The starting design was an antibody Fv modelled against a mostly helical face of the putative glutaredoxin-like protein NrdH from Mycoplasmatota.

Target sequence: MSVIMITKDNCPQCNKLKMFLKLALNNKYEKDILIVNRETNTKEYEELTSKYQVLTLPAMIAGDEVLTKTEPSNVVNFLEKHIGKK

Starting design: VH: EVQLVESGGALVQPGRSLRLSCAASGFVSEYSVMHWVRQAPGKGLEWVSGISSDESVKGYADSVKGRFTISRDNAKNSLYLQVNSLRAEDTALYYCVKEDFYFDSGYGDLDIYEYWGQGTLVTVSS VL: DIVMTQFPLSLPVTPGEPASISCRSSQSHLNTYDNSFVDWYLQKPGQSPQLLIYLIPERASGVPDRFSGSGSGTDFTLKISRVEAEDVGVYYCMQTNYGYTFGQGTRLEIK

Predicted structure:
Amino acid sequence: MSVIMITKDNCPQCNKLKMFLKLALNNKYEKDILIVNRETNTKEYEELTSKYQVLTLPAMIAGDEVLTKTEPSNVVNFLEKHIGKK
Amino acid sequence: EVQLVESGGALVQPGRSLRLSCAASGFVSEYSVMHWVRQAPGKGLEWVSGISSDESVKGYADSVKGRFTISRDNAKNSLYLQVNSLRAEDTALYYCVKEDFYFDSGYGDLDIYEYWGQGTLVTVSS
Amino acid sequence: DIVMTQFPLSLPVTPGEPASISCRSSQSHLNTYDNSFVDWYLQKPGQSPQLLIYLIPERASGVPDRFSGSGSGTDFTLKISRVEAEDVGVYYCMQTNYGYTFGQGTRLEIK
Repeated sequence: MSVIMITKDNCPQCNKLKMFLKLALNNKYEKDILIVNRETNTKEYEELTSKYQVLTLPAMIAGDEVLTKTEPSNVVNFLEKHIGKK
Repeated sequence: EVQLVESGGALVQPGRSLRLSCAASGFVSEYSVMHWVRQAPGKGLEWVSGISSDESVKGYADSVKGRFTISRDNAKNSLYLQVNSLRAEDTALYYCVKEDFYFDSGYGDLDIYEYWGQGTLVTVSS
Repeated sequence: DIVMTQFPLSLPVTPGEPASISCRSSQSHLNTYDNSFVDWYLQKPGQSPQLLIYLIPERASGVPDRFSGSGSGTDFTLKISRVEAEDVGVYYCMQTNYGYTFGQGTRLEIK
């Protein structure tokens, strides 16, 4: 199952989350995360942010669940729930 | 504030072993990646080894694979490097590096901080 | 292994003038999560290295906005819009996409 990460350009918190996923989590979820960026995936971005009422970035989406408070423990719990422990 | 203090560097003959230590003090992050970086006298920086927060992933530069072993003790907030079969080219100042991921619960912001120690000198000479 | 090659190796500058340092990766596979994981460091004389730029273009805390990073793929650049005397030292790029590799360093000096 894939997790969607909603991002935009010029988003420091998006970049810090990417660093967390790469470095702190040993990049173990890279193939499970699909990036939907406002500038490069505009149609998909608008559909997803409207559907899930995403008001802040970054956000993560899996199935019908959305995570907008992307603190480290919440991100880890979200990935483990929808992808599994690695 | 976070401080890193390395120890264990010495003057030794080729083929000998040392154990380098790094004691971290101050605020403790739930998520941290720690590294050893060395710098030979008058030369540039060389990444040596790194270890993940949960200790499940360890990495080594090709120049030290099979000779060096990284470890950490999270209860003691400490990093170690066992350096075996030392060679003249291992002569360097060895830095401890810690990258911390903090969450500011007040504003929901993720912050990233990187700390370096002052280094411990290993000299390998006959 | 990835090699990071810096240009120039020595950079004499006049205070107040701009400076530019290039870093080239031997591989184009520096794109994780649609970003290149390339950082920039400064080592001032007699000091430990300090992080300037991480995950281009993010400046580390306390780094003045005269420092900026750019680039993608294999080519990355650190720019200093107006060099100050305190900027003297050796600048290193580092990649973290595939292991960890420093460039060989660029010594910035006041001429």

Residues are numbered sequentially along each chain; antibody positions are marked VH or VL, and the rest belong to the target. CDR-H3 lay across the target helix bearing K16, M19 and F20 and reached the segment from K69 to P72, with VH Y31 alongside. The VL loops met the target from P12 to K22 and extended to I35. All structures and outcomes here came from computation, and none was measured experimentally.

The first candidate, VH I112L, ranked about level with the starting design. Isoleucine at this CDR-H3 position had rested against target K16 and M19, whereas leucine only grazed M19, and VL Y54 also lost touch with K16. These losses appeared to cost little, and the starting design remained the current lead.

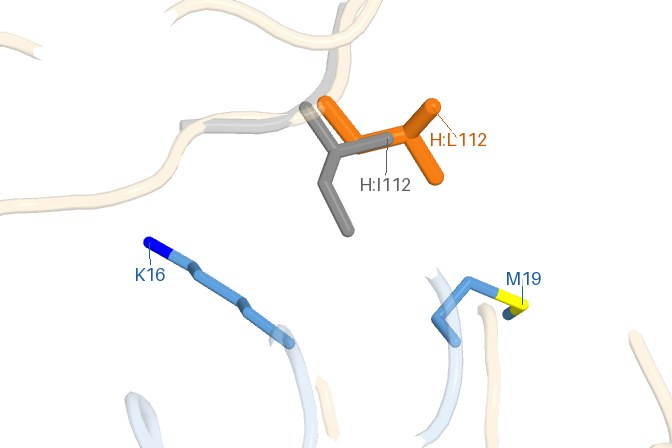
VH I112L beside target K16 and M19, with the old side chain gray, the new one orange and target residues blue. In every panel, a dashed line is a polar contact in that particular model; the discussion ignores those that don't recur across predictions.

VL Y33G, in CDR-L1, ranked worse. The tyrosine had lain against target K18, L21, K22, E30, I33 and I35, with a hydrogen bond to N27 and a backbone hydrogen bond to K18. The glycine variant could not be placed reliably. Removing the ring probably gave up a broad contact surface and may also have loosened the loop.

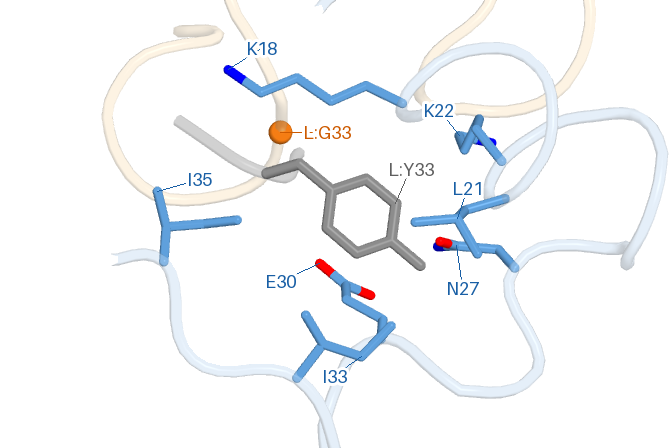
VL Y33G laid onto the earlier design's pose, with target K18, L21, K22, N27, E30, I33 and I35.

With VH Y31N, the design ranked far worse. This CDR-H1 tyrosine had covered a hydrophobic patch formed by target F20, P72 and V76. No dependable binding geometry emerged for asparagine, whose short, polar side chain was presumably a poor partner for that surface.

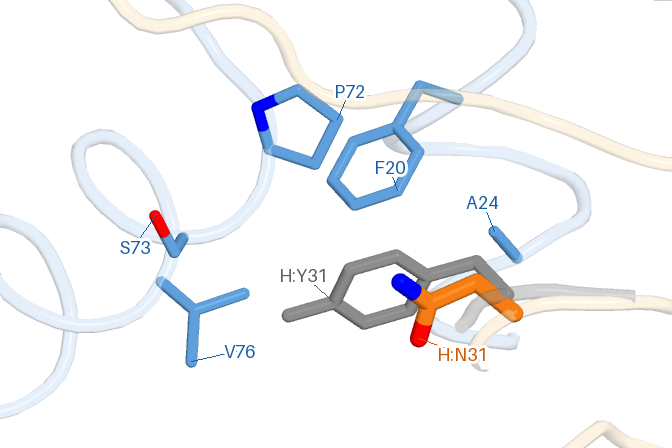
VH Y31N laid onto the earlier design's pose, near target F20, P72 and V76.

VH D54E left the ranking essentially unchanged. The CDR-H2 aspartate had only brushed target N26, while the longer glutamate formed a salt bridge with K28. Such pairs can yield little net benefit when they compete with water, which may explain why aspartate did equally well. The mutation was not kept.

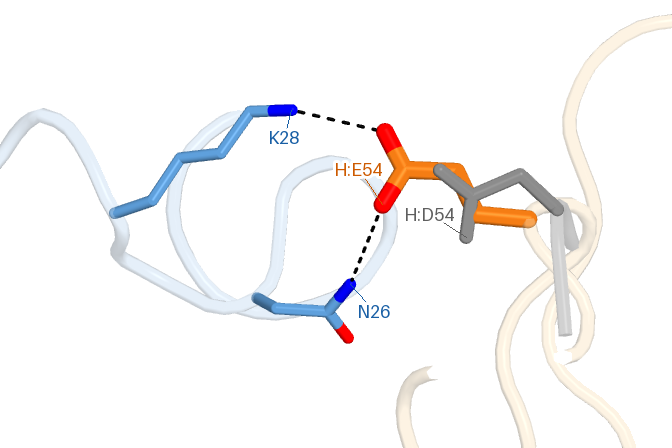
VH D54E with target N26 and K28.

The next candidate, VH L110A, ranked worse than the current lead. In CDR-H3, the leucine had made backbone hydrogen bonds to target Q13 and K16 and nestled against K16 and P72. Alanine retains the same backbone groups, yet its pose was uncertain, suggesting that the leucine side chain helped seat the loop.

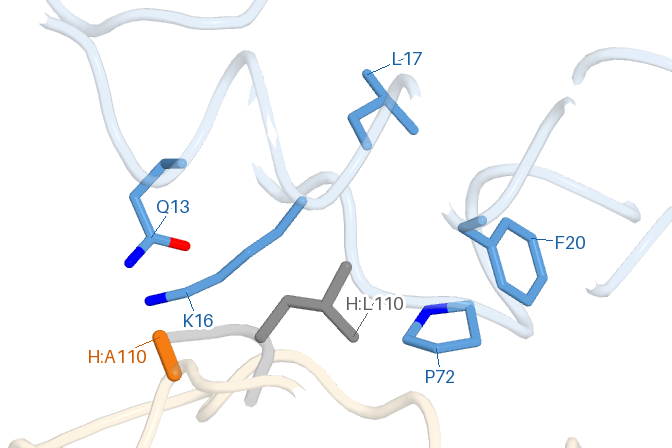
VH L110A among target Q13, K16, L17, F20 and P72.

VH L110Q also ranked worse, and the model again failed to settle on a pose. Glutamine is much closer to leucine in size, but its polar amide probably suited the nonpolar surfaces of target P72 and the K16 stem less well.

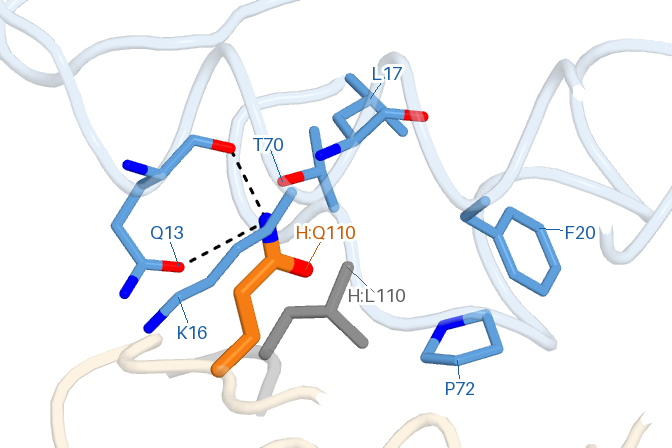
VH L110Q among target Q13, K16, L17, F20, T70 and P72.

For VL T32V, the ranking hardly moved. This CDR-L1 residue exchanged a contact with target K22 for one with E30, while its neighbour VL Y33 drew away from E30, I33 and I35. Valine resembles threonine in shape, and the rearrangement brought no evident advantage, so threonine stayed.

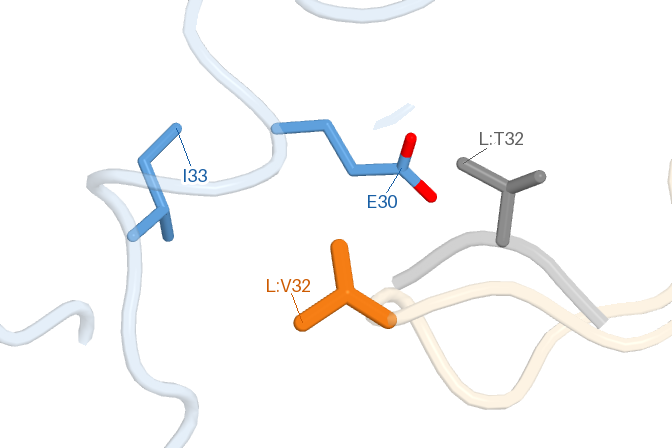
VL T32V near target E30 and I33, with the old binder laid onto the new pose.

VH F103W ranked better. The CDR-H3 phenylalanine had leaned on target K69, E71 and P72; tryptophan preserved these contacts and added T70. Its larger ring system probably covered this loop and the start of the following helix more fully. This candidate became the current lead.

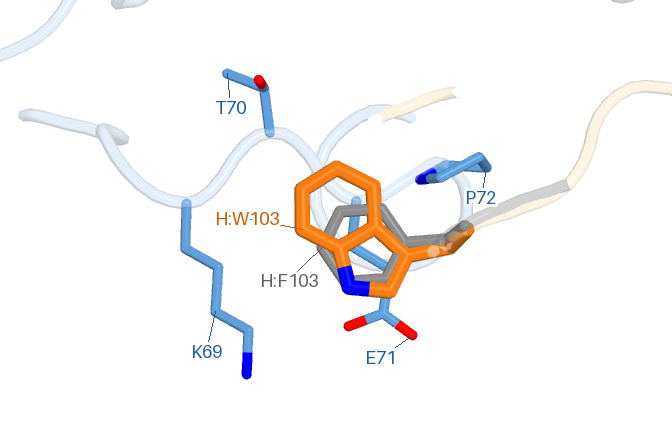
VH F103W against target K69, T70, E71 and P72.

Built on that design, VH L110W ranked worse. Tryptophan kept leucine's contacts, additionally reached target L17, F20 and E71, and hydrogen-bonded to the T70 backbone. Elsewhere, VH D109 traded its packing against Q13 for a hydrogen bond, VH W103 lost T70, and VL D34 lost I35. The large ring may have crowded the site despite touching more of it. Together with the alanine and glutamine results, this pointed to a preference for a medium-sized hydrophobic side chain.

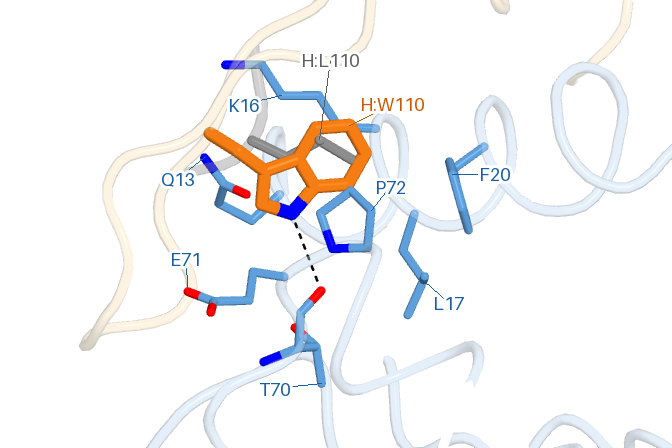
VH L110W among target Q13, K16, L17, F20, T70, E71 and P72.

The CDR-L2 mutation VL L55R ranked far worse. In the current lead, leucine sat against target N15, K18 and M19, and with arginine no trustworthy complex was obtained. A long, positively charged side chain was probably unwelcome on this lysine-rich helix, and it also replaced a hydrophobic partner for M19.

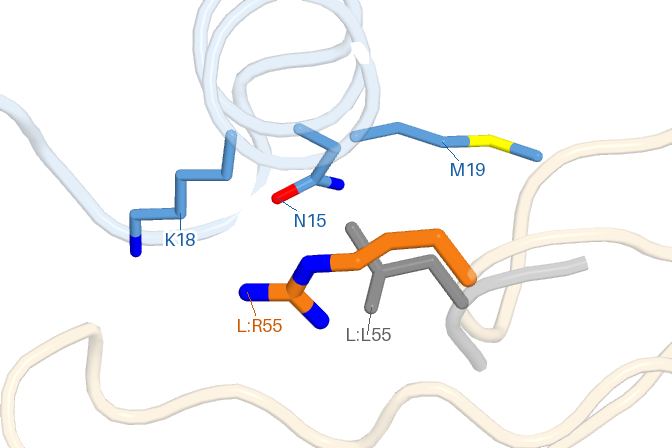
VL L55R beside target N15, K18 and M19.

VH Y31F ranked on a par with the current lead. Phenylalanine maintained the contacts with target F20, P72 and V76 and also touched S73. The tyrosine hydroxyl thus seemed dispensable, although removing it offered no gain, and tyrosine was retained.

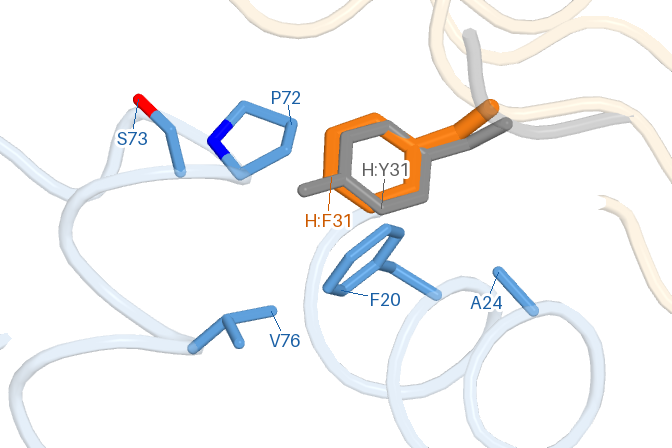
VH Y31F with target F20, A24, P72, S73 and V76.

VL N97D, in CDR-L3, made no appreciable difference to the ranking. Asparagine had only marginal contact with target K22 in the current lead, whereas aspartate made a backbone hydrogen bond to it but no salt bridge. Meanwhile, VL Y33 lost target I33 and I35, and VL D34 lost I35. The gain and losses may have offset each other, and the mutation was dropped.

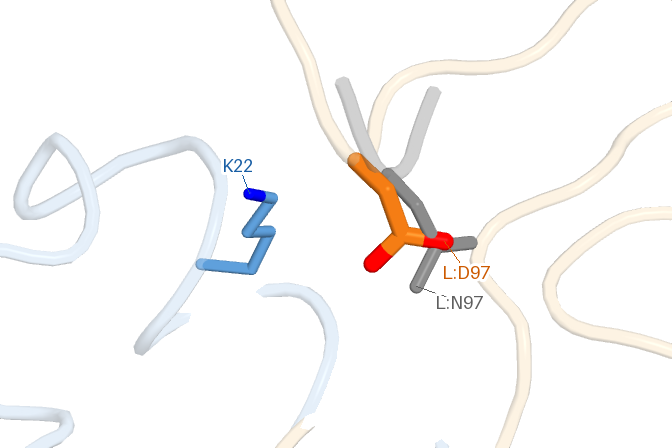
VL N97D next to target K22.

The VH Y31I candidate ranked far worse. Its placement was unresolved, in contrast to tyrosine's seat on target F20, P72 and V76. Because isoleucine and asparagine both fared badly while phenylalanine was tolerated, this patch appeared to need a flat aromatic ring; hydrophobicity alone was insufficient.

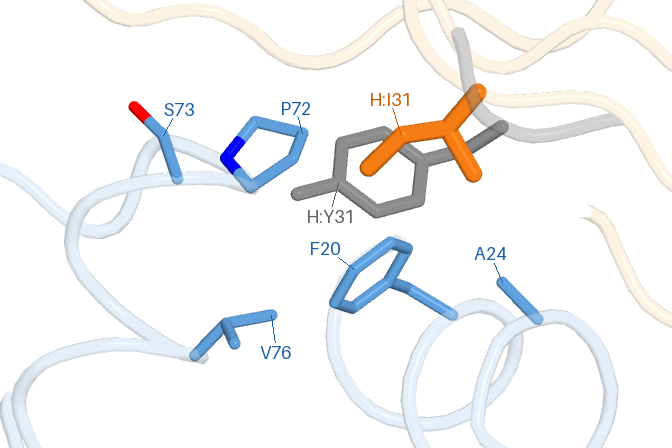
VH Y31I with target F20, A24, P72, S73 and V76.

Introducing VH F101M gave a design that ranked far worse. The CDR-H3 phenylalanine had lain on the hydrophobic helix face made by target M19, F20, L23 and A24. The methionine variant yielded no convincing arrangement, possibly because a slender, flexible side chain could not replace the broad, rigid ring.

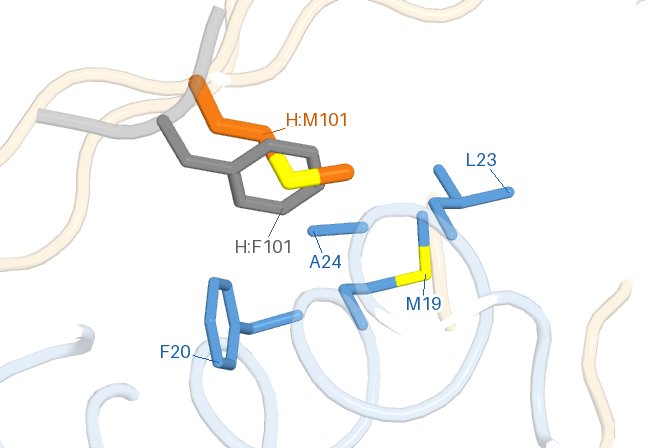
VH F101M facing target M19, F20, L23 and A24.

VH S52T ranked better. Serine at this CDR-H2 position had no consistent contact with the target, whereas threonine lightly touched L23, A24 and N26, and VH Y31 gained a contact with S73. The added methyl group may have filled a small gap or steadied the loop, though such light contacts explained the result only partly. The mutation joined VH F103W in the current lead.

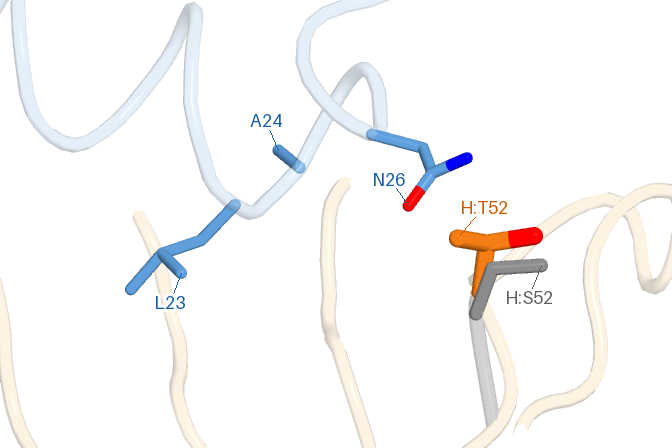
VH S52T near target L23, A24 and N26.

VH V57Y, also in CDR-H2, ranked far better and was kept. Tyrosine, like valine, rested against target N26, so its list of partners did not account for the improvement. Nearby, however, VH D54 formed a salt bridge with K28 and VH S56 gained a backbone hydrogen bond to N26, while VL F37 lost contact with K18. The ring may have covered N26 more fully and settled CDR-H2 against this target loop. An added K28 salt bridge was unlikely to be the whole explanation, since VH D54E had supplied one without benefit.

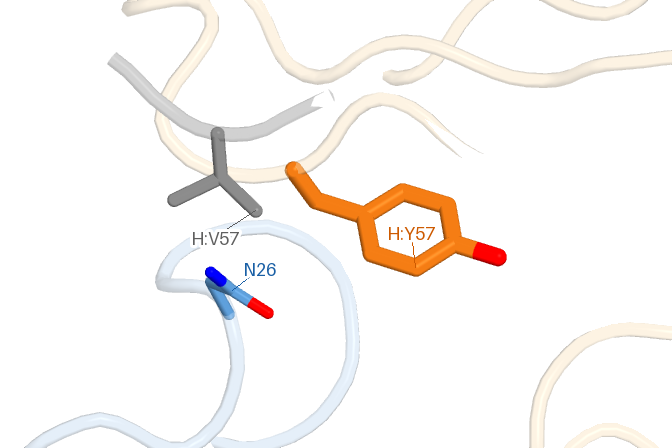
VH V57Y against target N26.

The best design overall carried VH S52T, V57Y and F103W, with VL unchanged. It ranked far better than the starting design, and its interface was predicted with confidence.

Final design: VH: EVQLVESGGALVQPGRSLRLSCAASGFVSEYSVMHWVRQAPGKGLEWVSGITSDESYKGYADSVKGRFTISRDNAKNSLYLQVNSLRAEDTALYYCVKEDFYWDSGYGDLDIYEYWGQGTLVTVSS VL: DIVMTQFPLSLPVTPGEPASISCRSSQSHLNTYDNSFVDWYLQKPGQSPQLLIYLIPERASGVPDRFSGSGSGTDFTLKISRVEAEDVGVYYCMQTNYGYTFGQGTRLEIK

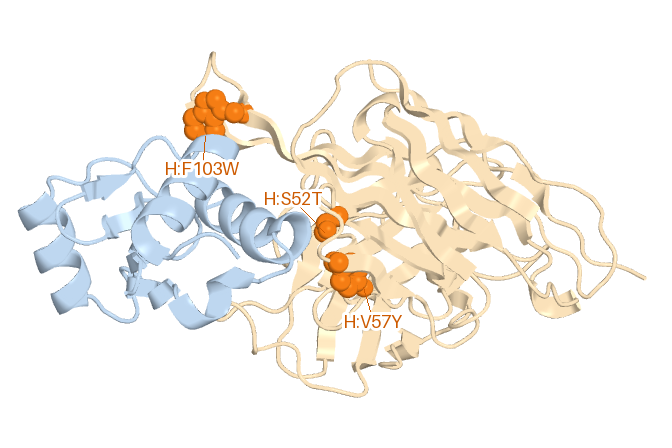
The final complex, with the target pale blue, the binder pale orange and side chains that differ from the start as orange spheres.

Taken together, the predictions favored aromatic cover for the target's hydrophobic surfaces: tyrosine or phenylalanine at VH 31 over F20, P72 and V76, and phenylalanine at VH 101 over M19, F20 and A24. Around that core, they favored tryptophan at VH 103 along K69 to P72, tyrosine at VH 57 against N26, threonine at VH 52 beside A24, and tyrosine at VL 33 across K18, L21 and K22. Leucine was the preferred residue among those tried at VH 110, between K16 and P72, and at VL 55, beside N15 and M19.

The changes to avoid, by the same predictions, were removing the rings at VH 31, VH 101 or VL 33, making VH 110 small, polar or very bulky, and placing arginine at VL 55 next to the target's lysines. Conservative changes at VH 54, VH 112, VL 32 and VL 97 were neutral, and additional contacts or a new salt bridge did not by themselves ensure stronger predicted binding.